The target is a bacterial HORMA domain-containing protein from Streptomyces.

Target sequence: MTGRPWHAEWTFISASGVTTGTVDRARYFDIRAAIFEAADKSLRDPAHGETAKRDEPWKLLVGALYSEAMLSADETGTWHYKSPDGWANVTIRFTP

Starting antibody Fv, numbered sequentially along its heavy (H:) and light (L:) chains: VH: EVQLQQSGAEIVRSGASVKLSCAASGFTSNNYLIHWVKQRPEQGLEWIGWILKTYGPSAYAPKFQGKATMTADTSSNTAYLQLSRLTSEDTAVYFCNGEGNHKPGVAFDYWGQGTTLTVSS VL: DVLMTQTPLSLPVSLGDQASISCRSSQSPLQGGNNSNLEWYLQKPGQSPKLLIYKVSYRASGVPDRFSGSGSGTDFTLKISRVEAEDLGVYYCFQRLGWIYTFGGGTKLEIK

Computed backbone of the complex, before any changes:
């Protein structure tokens, strides 16, 4: 745990199901990478025979994760994102 | 050392298409945004869009929808900008920019050297 | 559409002067404790742009403390307390608003 000051947890809820997870990482963009991998799993649904990545959920998530608070956090803090459509719930915490 | 190396200058006929490249090296992760920026001669900077390399989502400025197409190849760590139906308005230097943060609270700014595109009539 | 208006377009100075560059957005970004995902870049002739300020007021690594950013709502300012020769070039503001991003028109800082 020491030396991994970034923590994230997420819940993604779609027609294909629920994707949850948590990670601790040394670098912020490794947190983003884990969240994007989970989001990709949530937006794919091979069971429907037609898999569509919804552009708007991706754009909103990218915009939220590239907020100034996440890119410039020099202080201990917790940040939350809840998507308007209920798809995503993400918490990121930085504890140096 | 982190670097973004862009493809060389291009001279292309009006009406054609071109594909510009931005190869990344020295990054410890492939999962970061690449931005593309246009600068016409003696003009300011215009944001074209961003692409998230590994998973492929992208966003475009409205002015460039239908003109620009961004793609990426994770196996070669290379992002691409394709411009279609070229006109003299597309003559510009095109930059790629990679945003990354190796350490908490440290911002990085990585720009490619730019690629000069000249559209001939 | 978000429009970013910079003033002045050209700012002639003497070395050692204070300089002030304004950036106005047509929409107020409502993110973070500083009201905006607003950045400032410097481009010197023949070079790629370089990040100076992010999150309105935070200096990027290696940027001297004579650079300061401020603002809220739709109005933002970059100040240089004592202009040095290395500061000459074109300054751009850049706004991140959701997933749409926009540069200002630029301000050329040049010697009188």

Every structure and binding effect here is a model's prediction, not a measurement.

## Variant 1

Problem: Are H:Y32F, H:W50L, H:S58T and H:P104K together predicted to help or hurt binding?

Solution: They hurt badly, leaving no reliable pose. H:Trp50 rests against the target's Lys59 and Val62 (unprefixed residues are always the target's), while the other three only graze the surface. Shrinking H:Trp50 is the likeliest cause, though it is not isolated here.

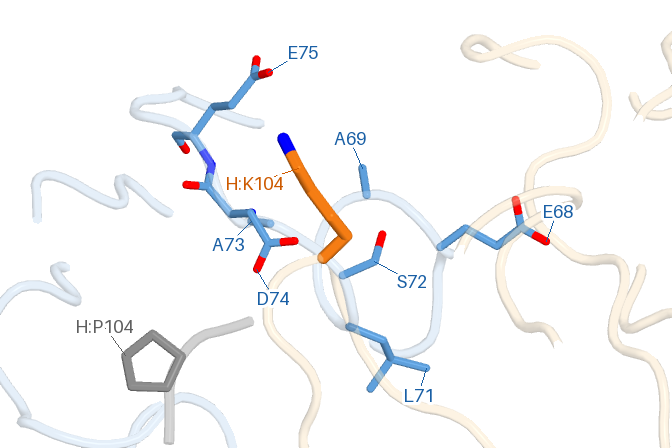
H:P104K overlaid on the parent's pose near Leu71 and Asp74, with the old side chain gray, the new orange and target residues blue. Throughout, dashed lines are the polar contacts of just the one model drawn; the text goes by what most predictions agree on, which may be fewer bonds.

## Variant 2

Problem: Does L:Y54K reduce predicted affinity?

Solution: No, it stays about the same. Neither side chain makes steady target contact from this framework position, which probably explains the indifference. The parent sequence stays.

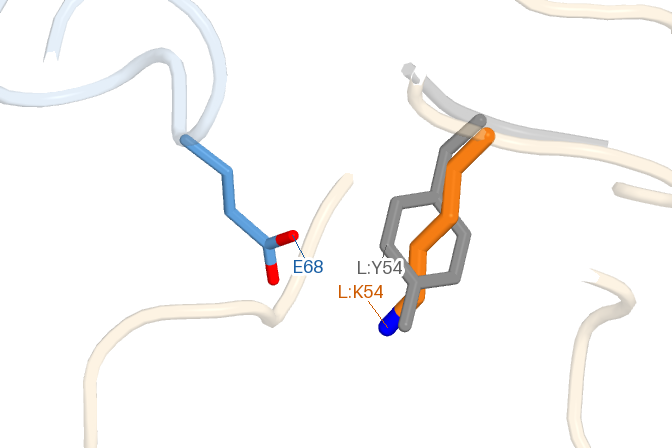
L:Y54K near Glu68, with the old binder overlaid on the new pose.

## Variant 3

Problem: What's the verdict on H:N101Q?

Solution: Favourable: predicted binding improves. In CDR-H3, H:Asn101 only brushes Arg27 and Phe29. Glutamine packs against Phe29, presumably because its extra methylene supplies the reach. This becomes the parent sequence.

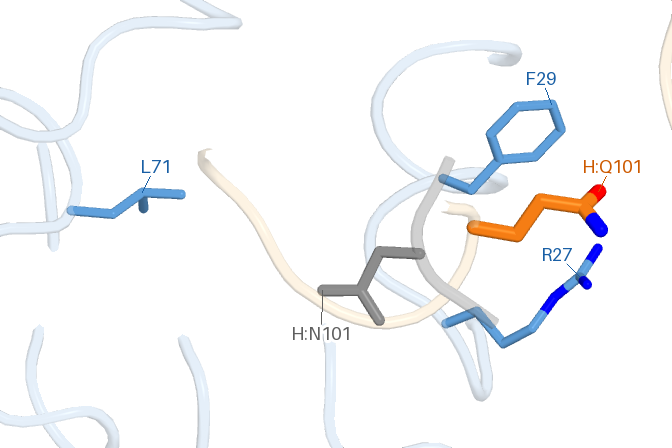
H:N101Q with Arg27, Phe29 and Leu71.

## Variant 4

Problem: Is H:W50F an upgrade over the parent sequence?

Solution: No, it's a steep predicted downgrade, with no dependable pose. Phenylalanine is still aromatic, but its single ring probably cannot cover Lys59 and Val62 as the broad indole does in CDR-H2.

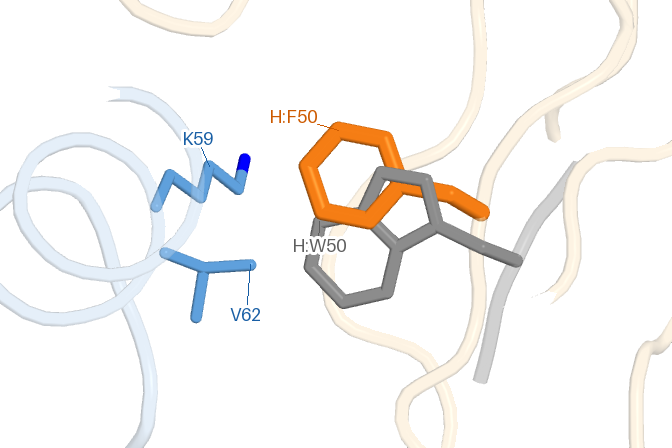
H:W50F with Lys59 and Val62.

## Variant 5

Problem: Is the combined effect of H:L52A, H:Y55F, H:P104S and L:S36V positive, negative or null?

Solution: Strongly negative for predicted affinity, and docking becomes uncertain. In the parent, H:Leu52 and H:Tyr55 share Phe36 and Trp58, H:Pro104 meets Tyr28, and L:Ser36 has no steady partner. Alanine may leave a hydrophobic gap, but the blame cannot be assigned.

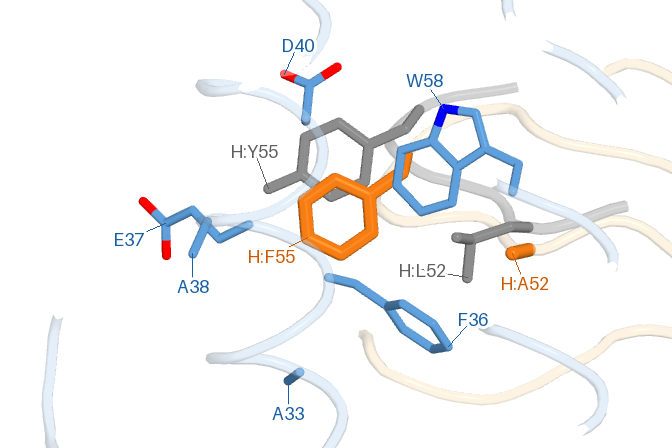
H:Y55F and H:L52A overlaid on the parent's pose near Phe36, Asp40 and Trp58.

## Variant 6

Problem: Does H:L52I strengthen or weaken the modelled complex?

Solution: It weakens it greatly, and no trustworthy pose remains. Isoleucine matches leucine's size but branches nearer the backbone, so the fit against Phe36 and Trp58 seems to depend on shape as well as hydrophobicity.

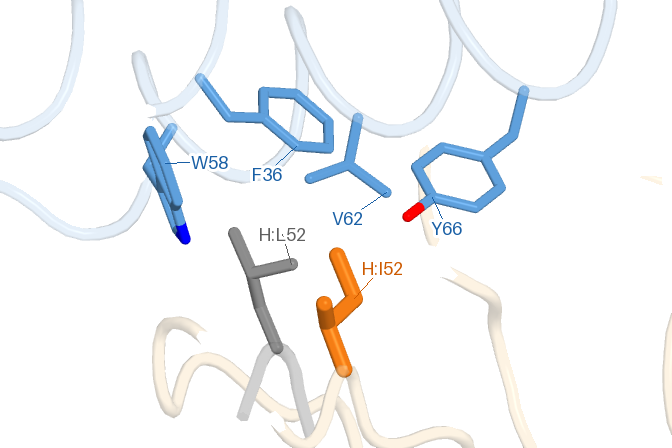
H:L52I with Phe36, Trp58, Val62 and Tyr66.

## Variant 7

Problem: Should H:Y32K with H:L33W be expected to help or hurt?

Solution: They hurt severely, with no convincing placement. In the parent's CDR-H1, H:Tyr32 lies against Phe29, and H:Leu33 against Val62 and Tyr66. Either the lost ring or the added bulk could be responsible.

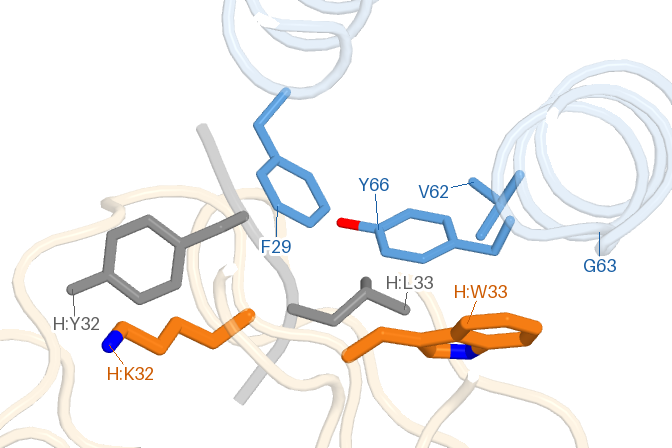
H:L33W and H:Y32K with Phe29, Val62 and Tyr66.

## Variant 8

Problem: Do H:K103D and L:W99Y reduce predicted affinity?

Solution: No, they raise it. H:Lys103 has no steady partner, whereas aspartate contacts Trp6 and Tyr28 and hydrogen-bonds to the latter's backbone. In CDR-L3, tyrosine keeps tryptophan's Lys59 contact, adds Glu56 and Leu60, and hydrogen-bonds to Glu56. Either mutation could supply the gain, and both carry forward.

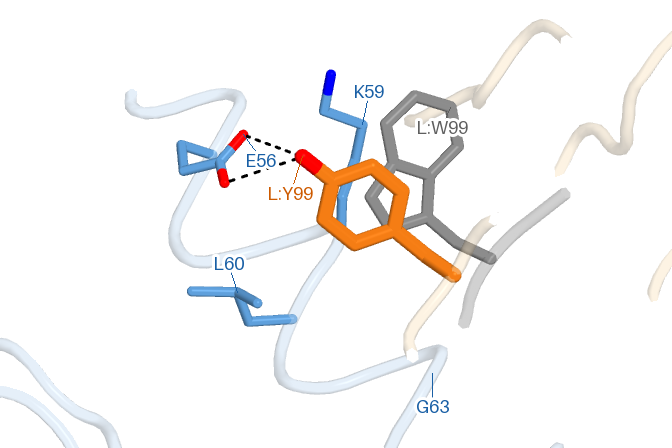
L:W99Y with Glu56, Lys59 and Leu60.

## Variant 9

Problem: What's the verdict on H:P57D, H:S58T, H:G100D and H:V106E?

Solution: Favourable: predicted binding improves, in a shifted pose. H:Asp57 keeps proline's Trp58 contact, adding a hydrogen bond to it and a salt bridge to Arg54. H:Thr58 forms a backbone hydrogen bond with Lys59, which serine only grazed. Previously contributing little, the two CDR-H3 positions now form salt bridges: H:Asp100 with Arg32 and H:Glu106 with Arg27. Charge pairing plausibly drives the shared gain, and all four join the parent sequence.

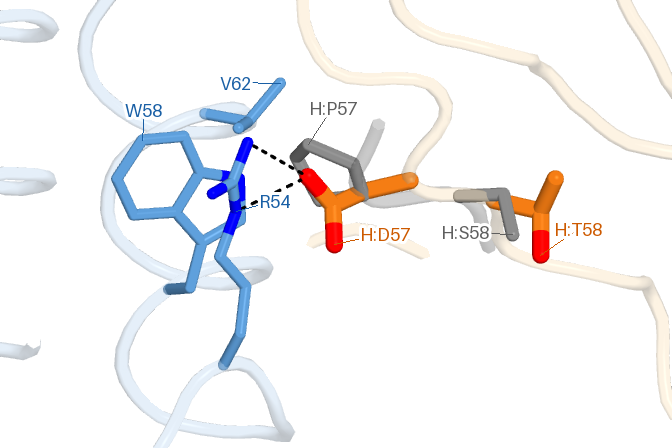
H:P57D and H:S58T with Arg54, Trp58 and Val62.

## Variant 10

Problem: Are H:D57Y, H:P104I, L:S36K and L:Y99Q together an upgrade?

Solution: No, they are a large predicted downgrade, and the pose moves. H:Tyr57 gains an Asp40 hydrogen bond but forfeits the Arg54 salt bridge. H:Ile104 swaps Trp6, Met70 and Asp74 for Tyr28, Glu68 and Trp79. L:Gln99 still hydrogen-bonds to Glu56 but loses Leu60, while L:Lys36 remains peripheral. These losses probably add up.

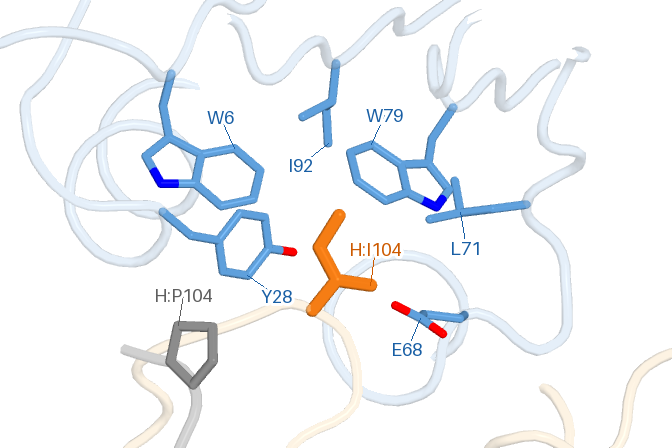
H:P104I near Trp6, Tyr28, Glu68 and Trp79, with the old binder overlaid on the new pose.

## Variant 11

Problem: Is the effect of H:Y55F, H:D57L, L:S36D and L:Y99G positive, negative or null?

Solution: Heavily negative for predicted affinity, with no settled pose. Leucine cannot pair with Arg54, and glycine has no side chain to offer Glu56, Lys59 or Leu60. These seem likelier causes than the lost hydroxyl or the peripheral aspartate.

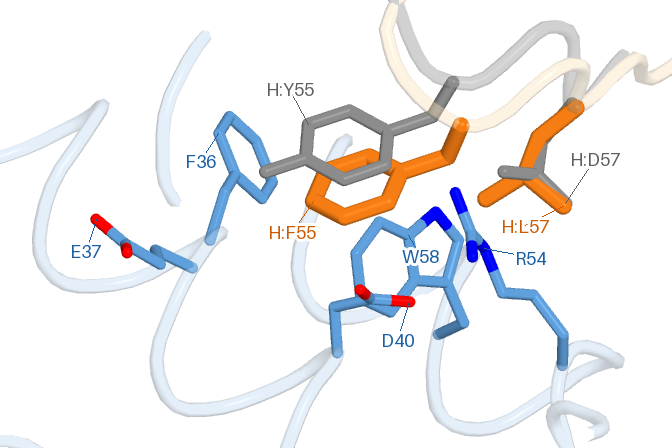
H:Y55F and H:D57L overlaid on the parent's pose near Phe36, Arg54 and Trp58.

## Variant 12

Problem: Do H:Y55F and L:N35K strengthen or weaken the modelled complex?

Solution: They weaken it. H:Phe55 retains tyrosine's contacts with Phe36, Asp40, Arg54 and Trp58, but L:Lys35 gives up asparagine's Ala64 contact and only skims Glu68. Elsewhere, H:Ser29 and H:Gln101 lose hydrogen bonds to Arg32. Which mutation matters is unresolved.

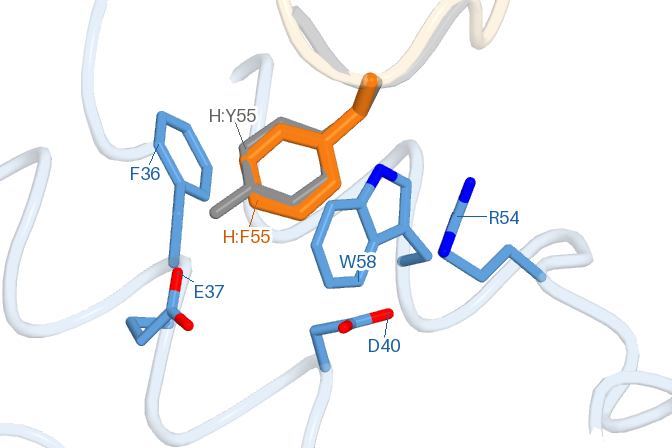
H:Y55F with Phe36, Asp40, Arg54 and Trp58.

## Variant 13

Problem: Do H:S29N, H:L52F, H:Y55N and H:D103N help or hurt predicted binding?

Solution: They hurt greatly, and the pose shifts. H:Phe52 keeps leucine's partners, but H:Asn55 loses nearly all the ring's packing. H:Asn29 drops the Arg32 hydrogen bond, and neutral H:Asn103 loses the parent's Arg27 salt bridge and hydrogen bonds to Trp6 and Tyr28. Both ring and charge may matter.

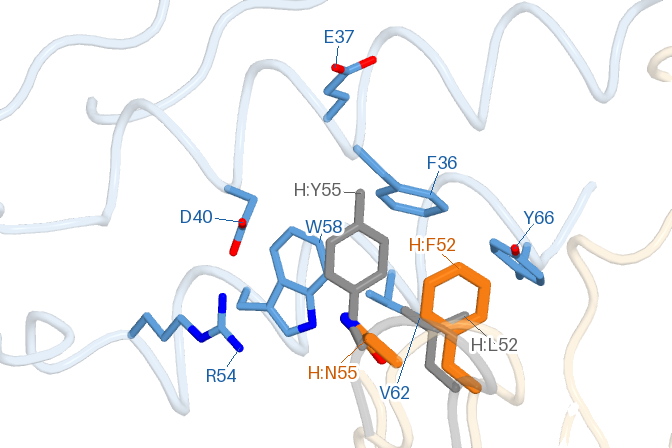
H:L52F and H:Y55N with Phe36, Trp58 and Tyr66.

## Variant 14

Problem: Do H:N31D and H:H102E reduce predicted affinity?

Solution: Yes, they reduce it. H:Asp31 turns a hydrogen bond with Arg32 into a salt bridge but leaves Ala33, while H:Glu102 contacts Phe29 as histidine does. Nearby, H:Gln101 and H:Asp103 lose hydrogen bonds, perhaps because more acid unsettles an already acidic CDR-H3.

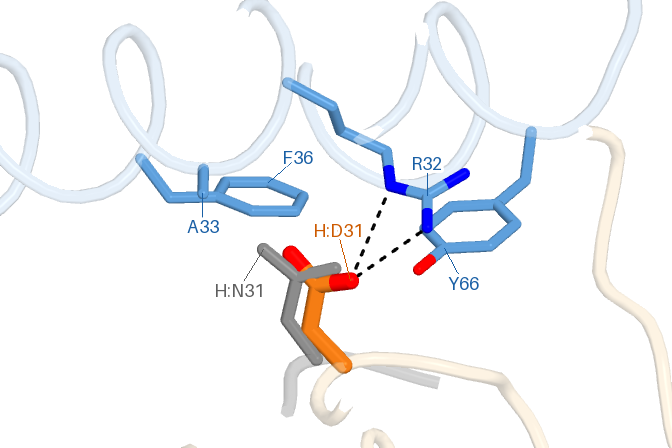
H:N31D with Arg32, Ala33, Phe36 and Tyr66.

## Variant 15

Problem: What's the verdict on H:P104Y?

Solution: Unfavourable, with weaker predicted binding. Proline sits against Trp6, Met70 and Asp74, whereas tyrosine reaches Pro5 and Phe94 instead. Hydrogen bonds to Arg32 and Trp6 also disappear, suggesting that compact, rigid proline helps position the loop.

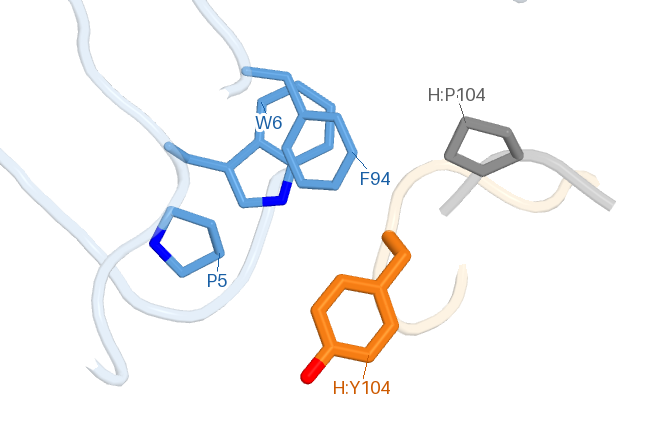
H:P104Y near Pro5, Trp6 and Phe94, with the old binder overlaid on the new pose.

## Variant 16

Problem: Is L:Y99M an upgrade?

Solution: No, it's a predicted downgrade. Methionine still lies against Glu56, Lys59 and Leu60 but cannot donate a hydrogen bond to Glu56. The site appears to reward tyrosine's combination of ring and hydroxyl.

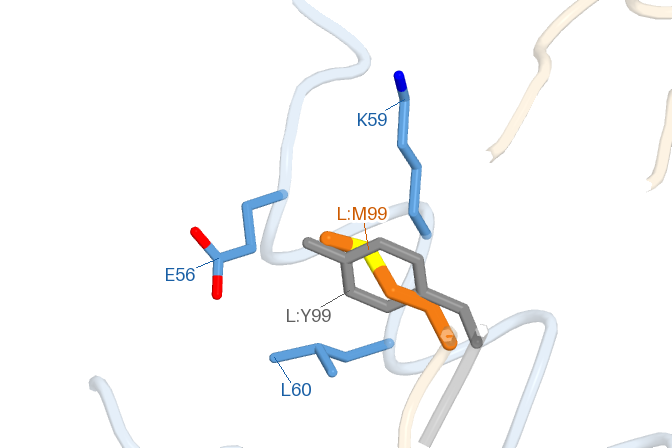
L:Y99M with Glu56, Lys59 and Leu60.

## Variant 17

Problem: Is the effect of H:L33Y, L:S36G, L:Y58I and L:Y99F positive, negative or null?

Solution: Sharply negative for predicted affinity. H:Tyr33 adds Val62 packing and L:Gly36 gives up little, but the other mutations remove hydroxyls: L:Ile58 loses the Glu75 hydrogen bond and L:Phe99 the one to Glu56. The H:Asp100 salt bridge to Arg32 also breaks, so the cost is probably shared.

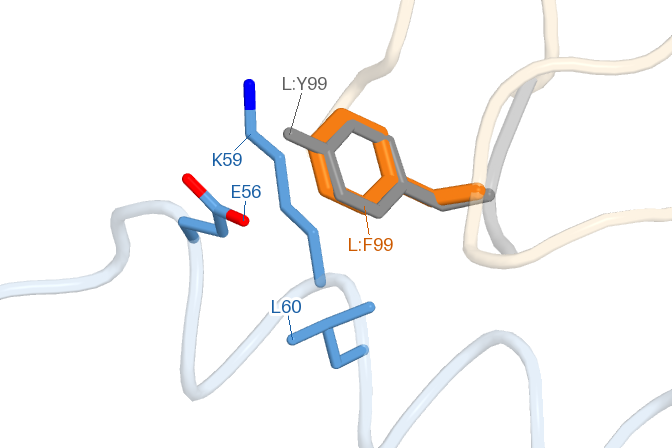
L:Y99F with Glu56, Lys59 and Leu60.

## Variant 18

Problem: Does H:N31D alone strengthen or weaken the modelled complex?

Solution: It weakens it. Aspartate again pairs with Arg32 and leaves Ala33, this time also losing the side-chain hydrogen bond to Tyr66. With H:Asp100 already engaging Arg32, a second acid may not repay the cost of shedding its water.

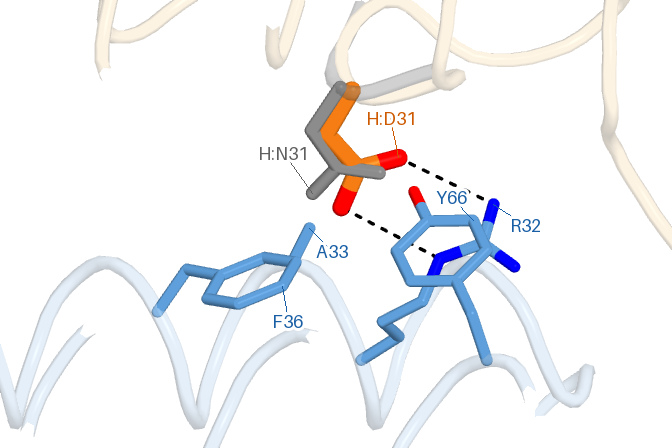
H:N31D with Arg32, Ala33, Phe36 and Tyr66.

## The final design

Variant 9 is the overall best, with predicted binding far better than the start's and a confidently modelled interface. It carries H:P57D, H:S58T, H:G100D, H:N101Q, H:K103D, H:V106E and L:W99Y.

Final sequence: VH: EVQLQQSGAEIVRSGASVKLSCAASGFTSNNYLIHWVKQRPEQGLEWIGWILKTYGDTAYAPKFQGKATMTADTSSNTAYLQLSRLTSEDTAVYFCNGEDQHDPGEAFDYWGQGTTLTVSS VL: DVLMTQTPLSLPVSLGDQASISCRSSQSPLQGGNNSNLEWYLQKPGQSPKLLIYKVSYRASGVPDRFSGSGSGTDFTLKISRVEAEDLGVYYCFQRLGYIYTFGGGTKLEIK

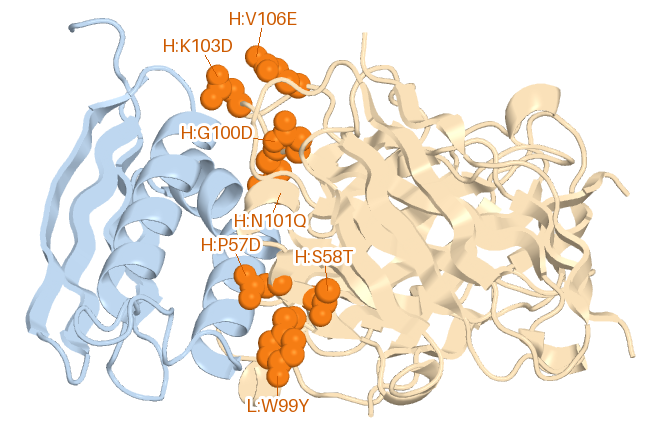
The final complex, with the target pale blue, the binder pale orange and the changed side chains as orange spheres.

The predictions favour a close-fitting core against the target's helices: H:Trp50 on Lys59 and Val62, with H:Leu52 and H:Tyr55 on Phe36 and Trp58. Around it, they favour acids facing arginines, though these were only introduced in combinations: H:Asp57 for Arg54, H:Asp100 for Arg32, and H:Asp103 and H:Glu106 for Arg27. H:Gln101 supplies reach, H:Pro104 a compact fit, and L:Tyr99 both packing and a hydroxyl for Glu56.

They disfavour shrinking H:Trp50, moving the branch of H:Leu52, putting tyrosine in place of H:Pro104, trading L:Tyr99 for a purely hydrophobic residue, and charging H:Asn31, even though that creates a salt bridge.